How can a small protein hold on to a surface that is mostly greasy but also carries positive charge? The site on this target, a DUF336 family protein from Gluconobacter, poses that problem. Its helices present F90, M99, V101 and L102 among the small alanines A89, A93, A100 and A103, with Y83 alongside. Its loops add L104 and P105, but also the positively charged R85 and K98. A binder must cover the apolar patches snugly while giving the charges something to pair with.

The structures and binding outcomes described here all come from a structure prediction model; none has been measured.

The target, which may be one domain of a longer protein, reads: MILGAGVIPQVVQAEEASFPPLSLSQARRLAQAAEKRAASNQTSIVVTVVDPSGQPILVERMAGAQLASIDLSQRKAVSAVFYKRPSAAFEAALSGGKMAVLALPHAMPAGGGVPIFRNTQLVGGIGVSGGNNAQDADAANTAVGALK

The binder is a 93-residue helical miniprotein, and its starting sequence is: DNQKEIDLLFKIFDFLKANRKDFSAEQKKVFKAIEEEMKDLEKAIKAAEKSGGGFDEDEDFGFFLVYEALLVIMDEVFGKDFTDKFKKEVKAQ

Computed backbone of the complex, before any changes:
């Protein structure tokens, strides 16, 4: 189609929408929701919330949460953002005999790590440790589902 | 598309298989597990080609695990710069 008078086709450049990483306020809401869910299951957890690079925004330890959960919650959160998938997926793969999981750096094959997206953009992640792996995953998923 | 990713996977696999002598004992154990997983993946690829469909969620994750594990071995044995050049060369073909 040839250009006519008064109408000129142009290349439209749309600015791609981008979202900031999770704020400290959002991290606090995530941690509170995870802790509430853990408390309802009579478990004491550590919650780690990280930005998309895996750096911590917030670490909260409930009274009674074991010391090992501090590092474990951080590893689960990092796994989630590095691989953009729940750490539970690596647990399921390893339990199913896919030993290649053990070669993946920062993959944490224990449920409780969940990435957080806004649309398709990674904005951070959450890691929960202190219950069993299913309880930790449940608390993390509940927290992500409650975030608006 | 999927065919380019599949082609890259097999070229990485074949290259690493030919260079197995350079692996550590741990890397050899991982590579054996990958070889078994490759058999399942080949079946999934053939089924997808016949049906005209894609991978299901479990098959996609299996592909991802194998691909990433192969890249880790290549990085450890030959270095990241080598791996990056290898991937670029295969994609340019």
């Amino acid at each position: 189609m040839i250009l006519g008078a008064g109408v000129i086709p142009q290349v439209v450049q749309a600015e791609e929408a981008s979202f900031p990483p999770l704020s400290l306020s959002q991290a606090r809401r995530l941690a509170q929701a995870a802790e509430k869910r853990a408390a309802s299951n009579q478990t004491s957890i550590v919650v780690t919330v990280v930005d998309p690079s895996g750096q911590p925004i917030l670490v909260e330890r409930m009274a009674g949460a074991q010391l090992a959960s501090i590092d474990l919650s951080q590893r689960k959160a990092v796994s989630a953002v590095f691989y953009k998938r729940p750490s539970a997926a690596f647990e399921a793969a390893l339990s199913g005999g896919k030993m290649a999981v053990l070669a993946l750096p920062h993959a944490m094959p224990a449920g409780g790590g969940v990435p957080i997206f806004r649309n398709t953009q990674l904005v951070g992640g959450i890691g929960v440790s202190g219950g069993n792996n299913a309880q930790d995953a449940d608390a993390a998923n509940t927290a992500v589902g409650a975030l608006k | 598309d999927n065919q380019k990713e599949i082609d890259l996977l097999f070229k990485i696999f074949d290259f690493l298989k030919a260079n197995r002598k350079d692996f550590s004992a741990e890397q050899k154990k991982v590579f054996k597990a990958i070889e078994e997983e490759m058999k399942d993946l080949e079946k999934a690829i053939k089924a997808a080609e016949k049906s005209g469909g894609g991978f299901d969620e479990d098959e996609d994750f299996g592909f991802f695990l194998v691909y990433e594990a192969l890249l880790v071995i290549m990085d450890e044995v030959f270095g990241k710069d080598f791996t990056d050049k290898f991937k670029k060369e295969v994609k340019a073909q």

Where does this binder sit at the outset? The model gives no trustworthy placement, so contacts cannot yet be assigned to its residues. This starting design is the first running best.

## Step 1: F64L

What happens if F64, on the binder's helix 3, becomes leucine? The mutation keeps the side chain apolar but removes its aromatic ring. What F64 touches beforehand is unknown.

F64L is predicted to diminish binding, and the running best stays as it is. The variant has no reliable placement either, so contacts cannot explain the drop. Loss of the ring is one possible reason.

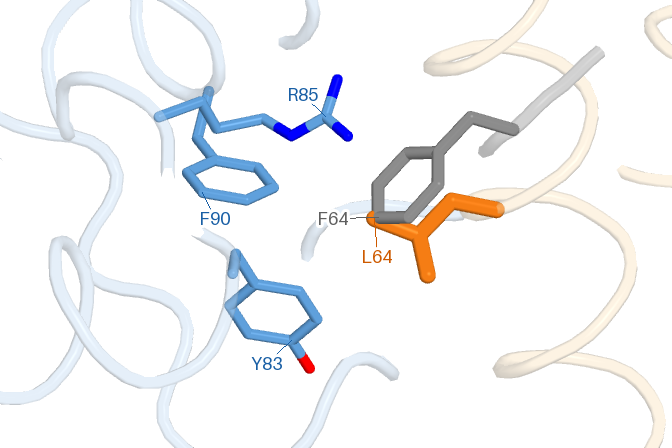
Close-up of F64L with target residues Y83, R85 and F90, showing the old side chain in gray, the new one in orange and the target's residues in blue. Here and below, any dashes link polar atoms that lie close in one sampled model; only those that persist from model to model count as bonds in the text.

## Step 2: F61W

Can a larger aromatic side chain serve at binder position 61, also on helix 3? F61W swaps phenylalanine for tryptophan, again with no dependable contacts known for the old residue.

The predicted effect is negative, so F61 remains. No clear placement emerges for W61, and the contacts leave the result unexplained. The extra bulk may be hard to accommodate.

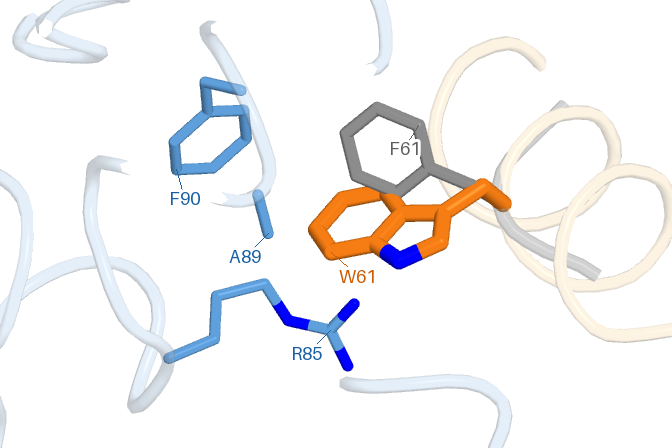
Close-up of F61W with target residues R85, A89 and F90, with the old binder laid onto the new pose.

## Step 3: E37K

Does the charge at binder position 37, on helix 2, matter? E37K replaces a negative side chain with a positive one. The model does not yet show what E37 meets on the target.

Predicted affinity falls, and E37 is kept. K37 has no dependable contacts to examine. Since the site contains positive charge, repulsion is a plausible reason, but an unproven one.

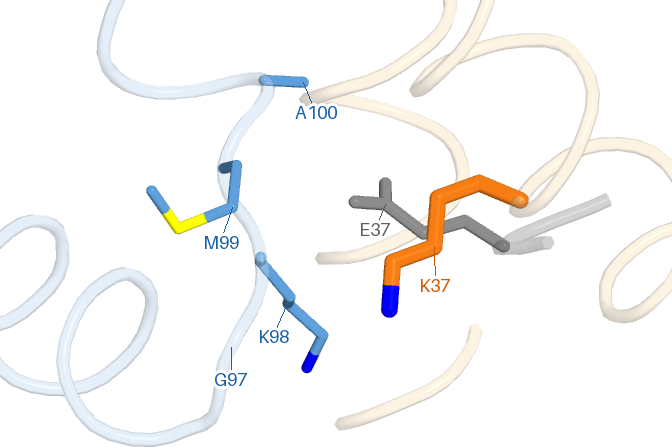
Close-up of E37K with target residues G97, K98, M99 and A100.

## Step 4: A69P

What does proline do in the middle of a helix? A69P tests this on the binder's helix 3, where A69 has no assigned contacts.

The mutation is predicted to be neutral, and it is not carried forward. P69 does appear against the target's A100 and L104, yet this brings no predicted gain. Proline generally fits poorly inside a helix, which may offset the added apolar contact.

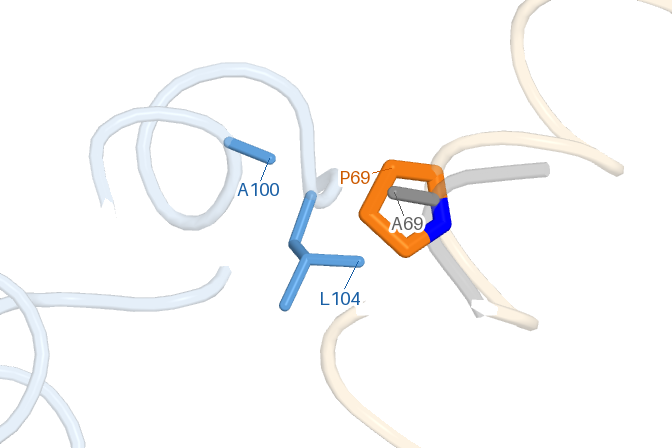
Close-up of A69P with target residues A100 and L104.

## Step 5: A69E

Would a long, negatively charged side chain do more at the same binder position? A69E starts from the same alanine, whose surroundings are still unresolved.

Binding is predicted to stay about level, so A69 remains in the running best. E69 gains no contact that can be read with confidence, and nothing in the model explains why the charge makes so little difference.

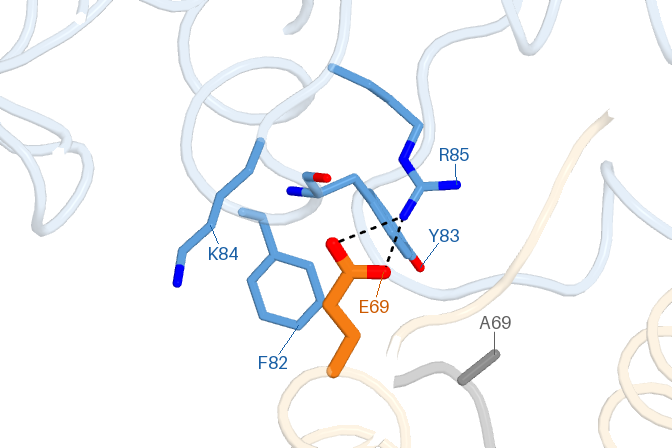
Close-up of A69E with target residues F82, Y83, K84 and R85, with the old binder laid onto the new pose.

## Step 6: F61M

If the ring at binder position 61 gives way to a flexible, unbranched side chain, what follows? F61M keeps the position apolar. As before, F61 has no reliable contacts for comparison.

F61M is predicted to boost binding and becomes part of the running best. M61 now lies against the target's A89, F90 and A93. Methionine's flexibility may help it settle among small alanines and an aromatic ring, where the bulkier, stiffer tryptophan of F61W fared worse.

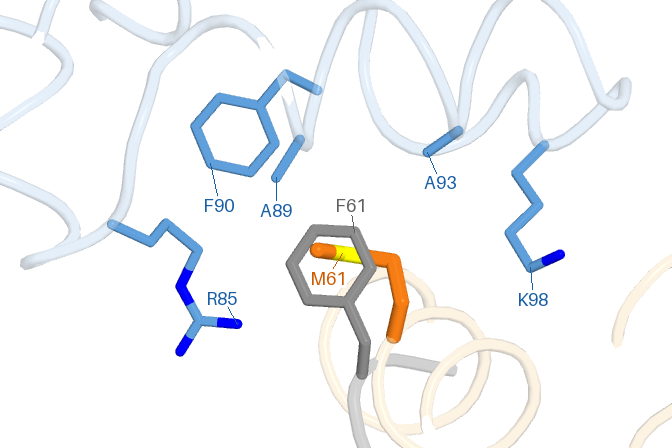
Close-up of F61M with target residues R85, A89, F90, A93 and K98.

## Step 7: A33I

Is there room for a larger apolar side chain on the binder's helix 2? A33I tries one in the design that now carries M61. A33 makes no lasting contact with the target.

Predicted affinity rises, and I33 joins the running best. The new side chain reaches the target's M99. A likely reason is that isoleucine buries apolar surface that alanine is too small to cover.

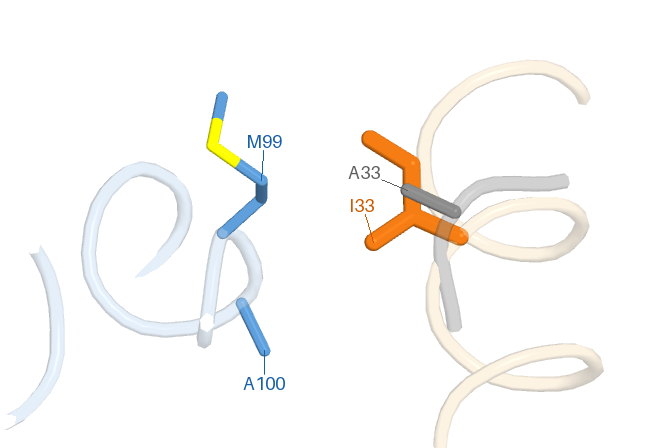
Close-up of A33I with target residues M99 and A100.

## Step 8: E37K

Does E37K behave differently now that the binder has a clearer placement? In the running best, E37 lies against the target's K98, and its side chain hydrogen-bonds to the backbone of M99 and A100.

The mutation is predicted to be strongly deleterious, and E37 stays. The confident placement disappears with K37. Putting a positive charge beside K98 probably replaces attraction with repulsion.

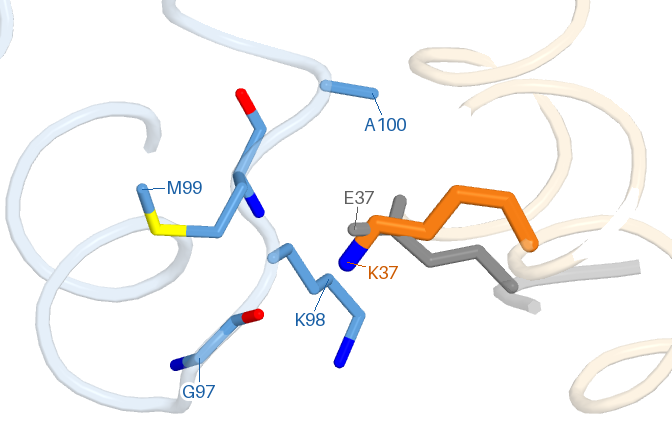
Close-up of E37K with target residues G97, K98, M99 and A100, with the variant laid onto the earlier design's pose.

## Step 9: E68L

Should E68, on the binder's helix 3, be greasy instead? It rests against the target's L104, and E68L exchanges its charge for an apolar side chain.

Predicted affinity falls sharply, so E68 is retained. L68 has no settled contacts. An apolar residue might be expected to suit L104, so that contact alone cannot explain the loss; the missing negative charge may matter.

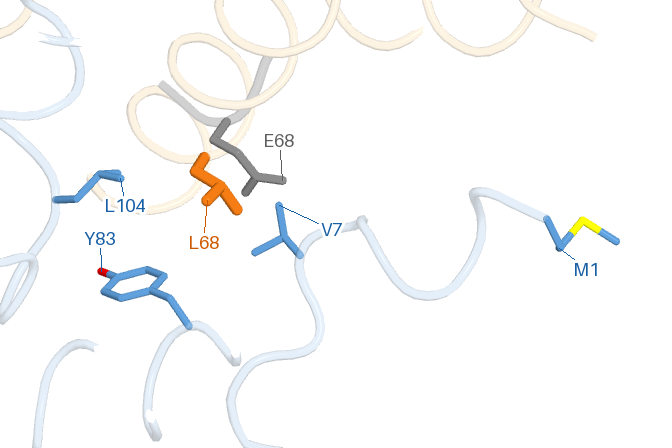
Close-up of E68L with target residues M1, V7, Y83 and L104.

## Step 10: L65F

Can binder position 65 take an aromatic ring? L65, on helix 3, touches the target's F90, K98 and V101. L65F makes this side chain larger.

The predicted effect is strongly negative, and L65 remains. The binder no longer has a dependable placement. The contacts do not show why, though a ring may be too bulky for this part of the interface.

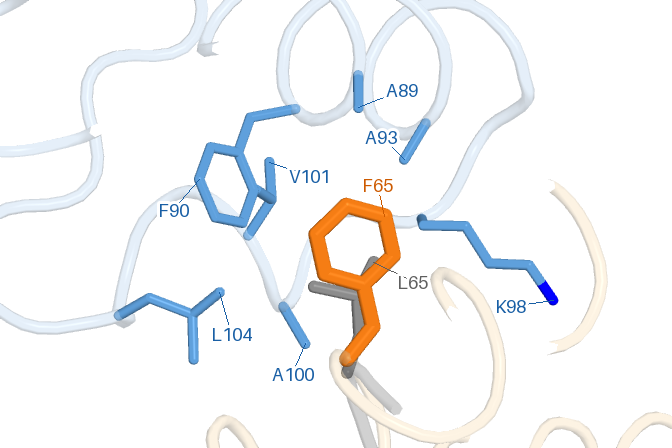
Close-up of L65F with target residues A89, F90, A93, K98, A100, V101 and L104.

## Step 11: D58Y

What if an acidic residue on the binder's helix 3 becomes aromatic? D58 forms a salt bridge with the target's K98, and D58Y removes its negative charge.

D58Y is predicted to diminish binding greatly, so D58 stays. Y58 shows no reliable contacts. The likely reason is that tyrosine, normally uncharged, cannot replace the salt bridge to lysine.

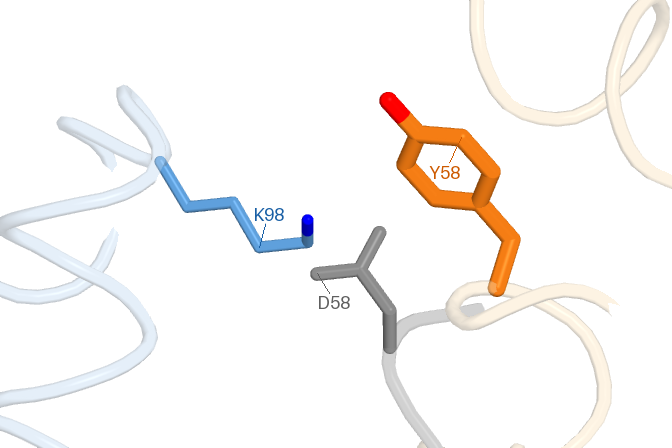
Close-up of D58Y with target residue K98, with the variant laid onto the earlier design's pose.

## Step 12: E37N

Is a polar side chain enough at binder position 37, or is glutamate needed? E37 still touches the target's K98 and hydrogen-bonds through its side chain to the backbone of M99 and A100. E37N offers a shorter, uncharged alternative.

Here too the mutation is predicted to be highly deleterious, and E37 is kept. N37 has no confident placement. Asparagine can hydrogen-bond, but it lacks glutamate's charge and length, either of which may be needed.

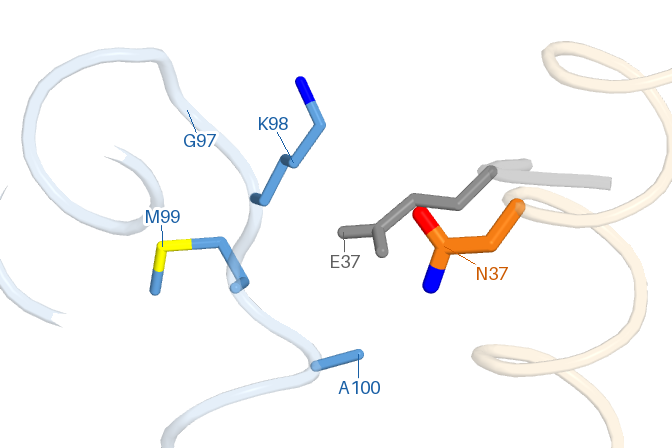
Close-up of E37N with target residues G97, K98, M99 and A100, with the variant laid onto the earlier design's pose.

## Step 13: L65I

Can a change of shape, with no change of size, matter at binder position 65? L65 meets the target's F90, K98 and V101. L65I moves the branch in the side chain closer to the backbone.

It is predicted to be beneficial, and I65 enters the running best. I65 touches F90, A100, V101 and L104 as the whole pose shifts. Elsewhere, I33 adds A100, while M61 gains R85 and gives up A93. The branched shape may suit this apolar patch better, but the wider shift makes its own share hard to judge.

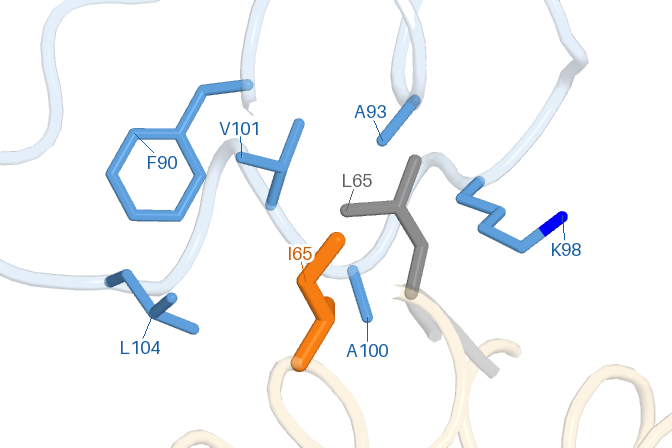
Close-up of L65I with target residues F90, A93, K98, A100, V101 and L104.

## Step 14: K91E

Can a binder residue away from the interface still influence it? K91, on helix 4, has no steady contact with the target. K91E reverses its charge.

Predicted affinity drops steeply, and K91 stays. E91 also makes no steady contact, but the pose moves and D58 loses its salt bridge with the target's K98. That loss may contribute, although the contacts do not reveal how position 91 causes it.

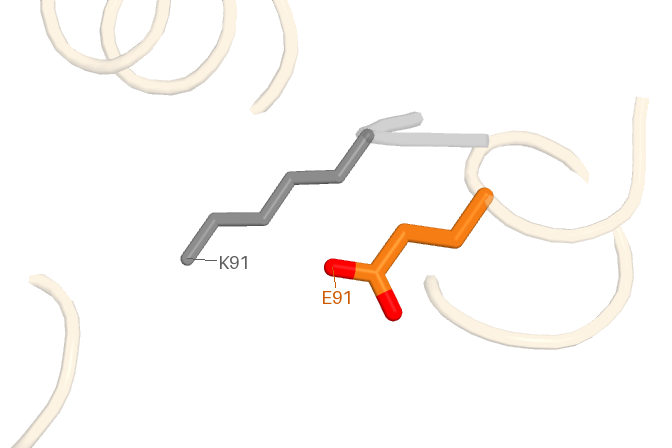
Close-up of K91E, with the old binder laid onto the new pose and no target residue close enough to be drawn.

## Step 15: V30W

How large a side chain can binder position 30 use? V30, on helix 2, sits against the target's A103. V30W introduces a broad aromatic one.

The predicted effect is positive, so W30 is carried forward. It covers both L102 and A103, and the pose shifts again. Tryptophan's larger apolar surface is a reasonable explanation.

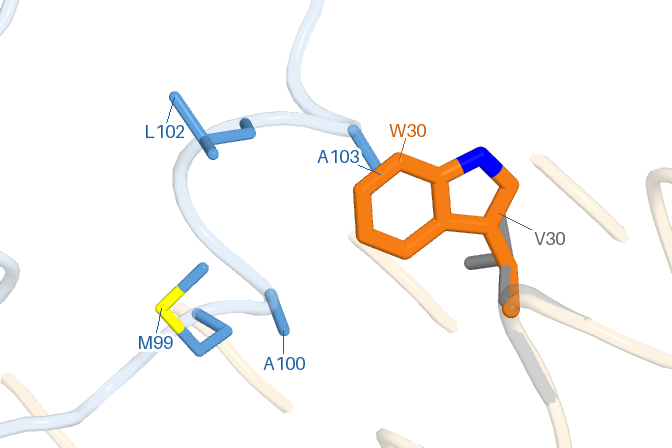
Close-up of V30W with target residues M99, A100, L102 and A103.

## Step 16: E68D

If binder position 68 keeps its negative charge but loses length, is that sufficient? E68 rests on the target's L104, and E68D shortens it.

The mutation is predicted to be deleterious, and E68 remains. D68 only grazes Y83 and L104, while I33 loses its contact with M99. The shorter side chain probably reaches the target less well.

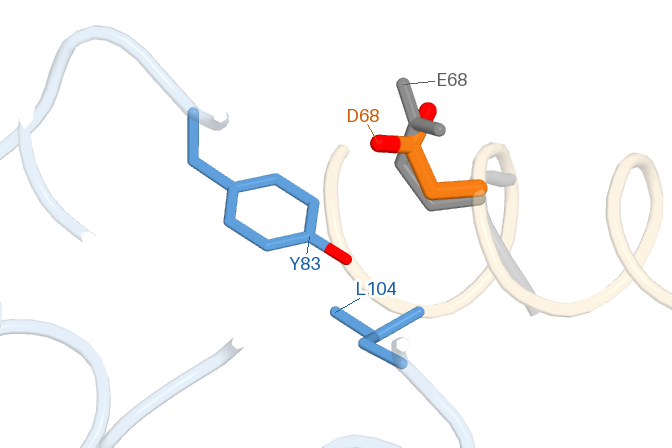
Close-up of E68D with target residues Y83 and L104.

## Step 17: D1S

Does the charge at the very start of the binder count? D1 lies in a loop without steady target contact, and D1S makes it neutral.

Binding is predicted to hold about steady, so the running best keeps D1. S1 does not engage the target either. E68 picks up Y83, but that extra contact brings no clear predicted benefit.

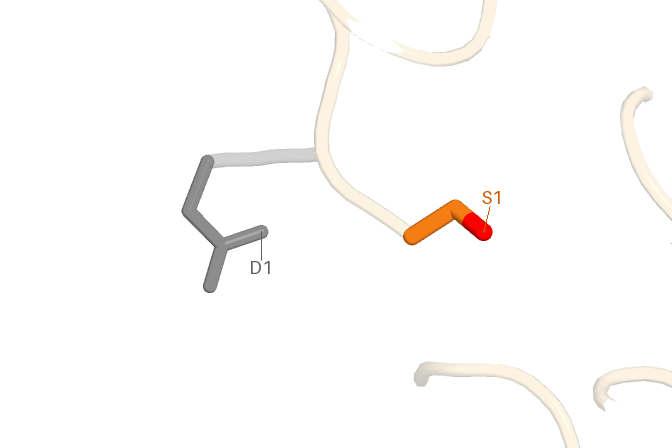
Close-up of D1S, with the old binder laid onto the new pose and no target residue close enough to be drawn.

## Step 18: D22K

And what of a charge reversal on the binder's helix 1? D22 has no steady contact with the target, and D22K turns its negative charge positive.

D22K is predicted to be neutral and is not carried forward. K22 remains clear of the target, which fits the lack of a noticeable effect.

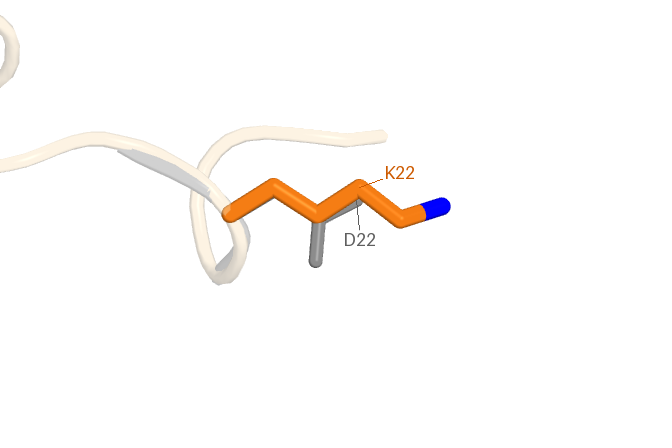
Close-up of D22K, with no target residue close enough to be drawn.

## The finished design

Which design comes out on top? It is the running best carrying F61M, A33I, L65I and V30W, with a predicted affinity far above the start and a confident modelled interface: DNQKEIDLLFKIFDFLKANRKDFSAEQKKWFKIIEEEMKDLEKAIKAAEKSGGGFDEDEDMGFFIVYEALLVIMDEVFGKDFTDKFKKEVKAQ

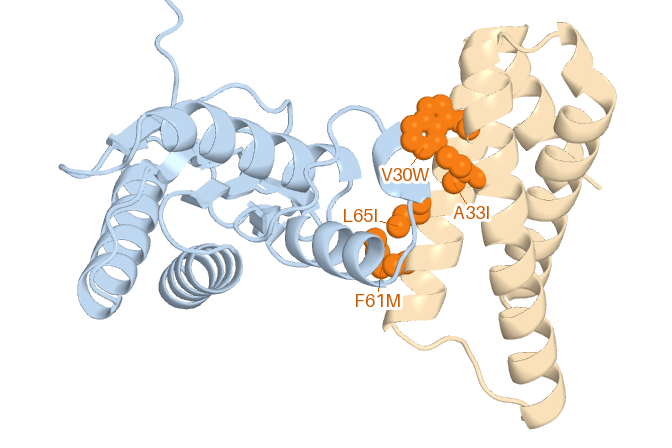
The whole final complex, with the target in pale blue, the binder in pale orange and the side chains that differ from the start as orange spheres.

## What this target wants

Which binder positions carry the interface? On helix 2, the predictions favor W30 over valine against the target's L102 and A103, and I33 over alanine against M99. On helix 3, they favor a flexible methionine at 61, near R85, A89 and F90, over either aromatic tried. Position 65 favors isoleucine, which meets K98, A100, V101 and L104; leucine is predicted to be weaker and phenylalanine far worse.

Where is negative charge needed? E37 touches K98 and A100, and its side chain hydrogen-bonds to the backbone of M99 and A100; neither lysine nor asparagine is a predicted substitute. D58 pairs with K98, and tyrosine there is strongly disfavored. E68 appears to need both charge and length, since leucine and aspartate both fare worse, though its contact with L104 does not fully explain why.

What else deserves care? F64 lies against Y83, R85 and F90 in the final model, and leucine there is predicted to be worse, although that was tested only before a clear pose existed. V72 touches P105 but is untested. K91 is best left alone despite making no contact, for reasons that remain unclear. In short, the predictions favor well-fitted apolar side chains over the greasy patch and acidic ones near K98, and they warn against positive charge at position 37 and excess bulk at positions 61 and 65.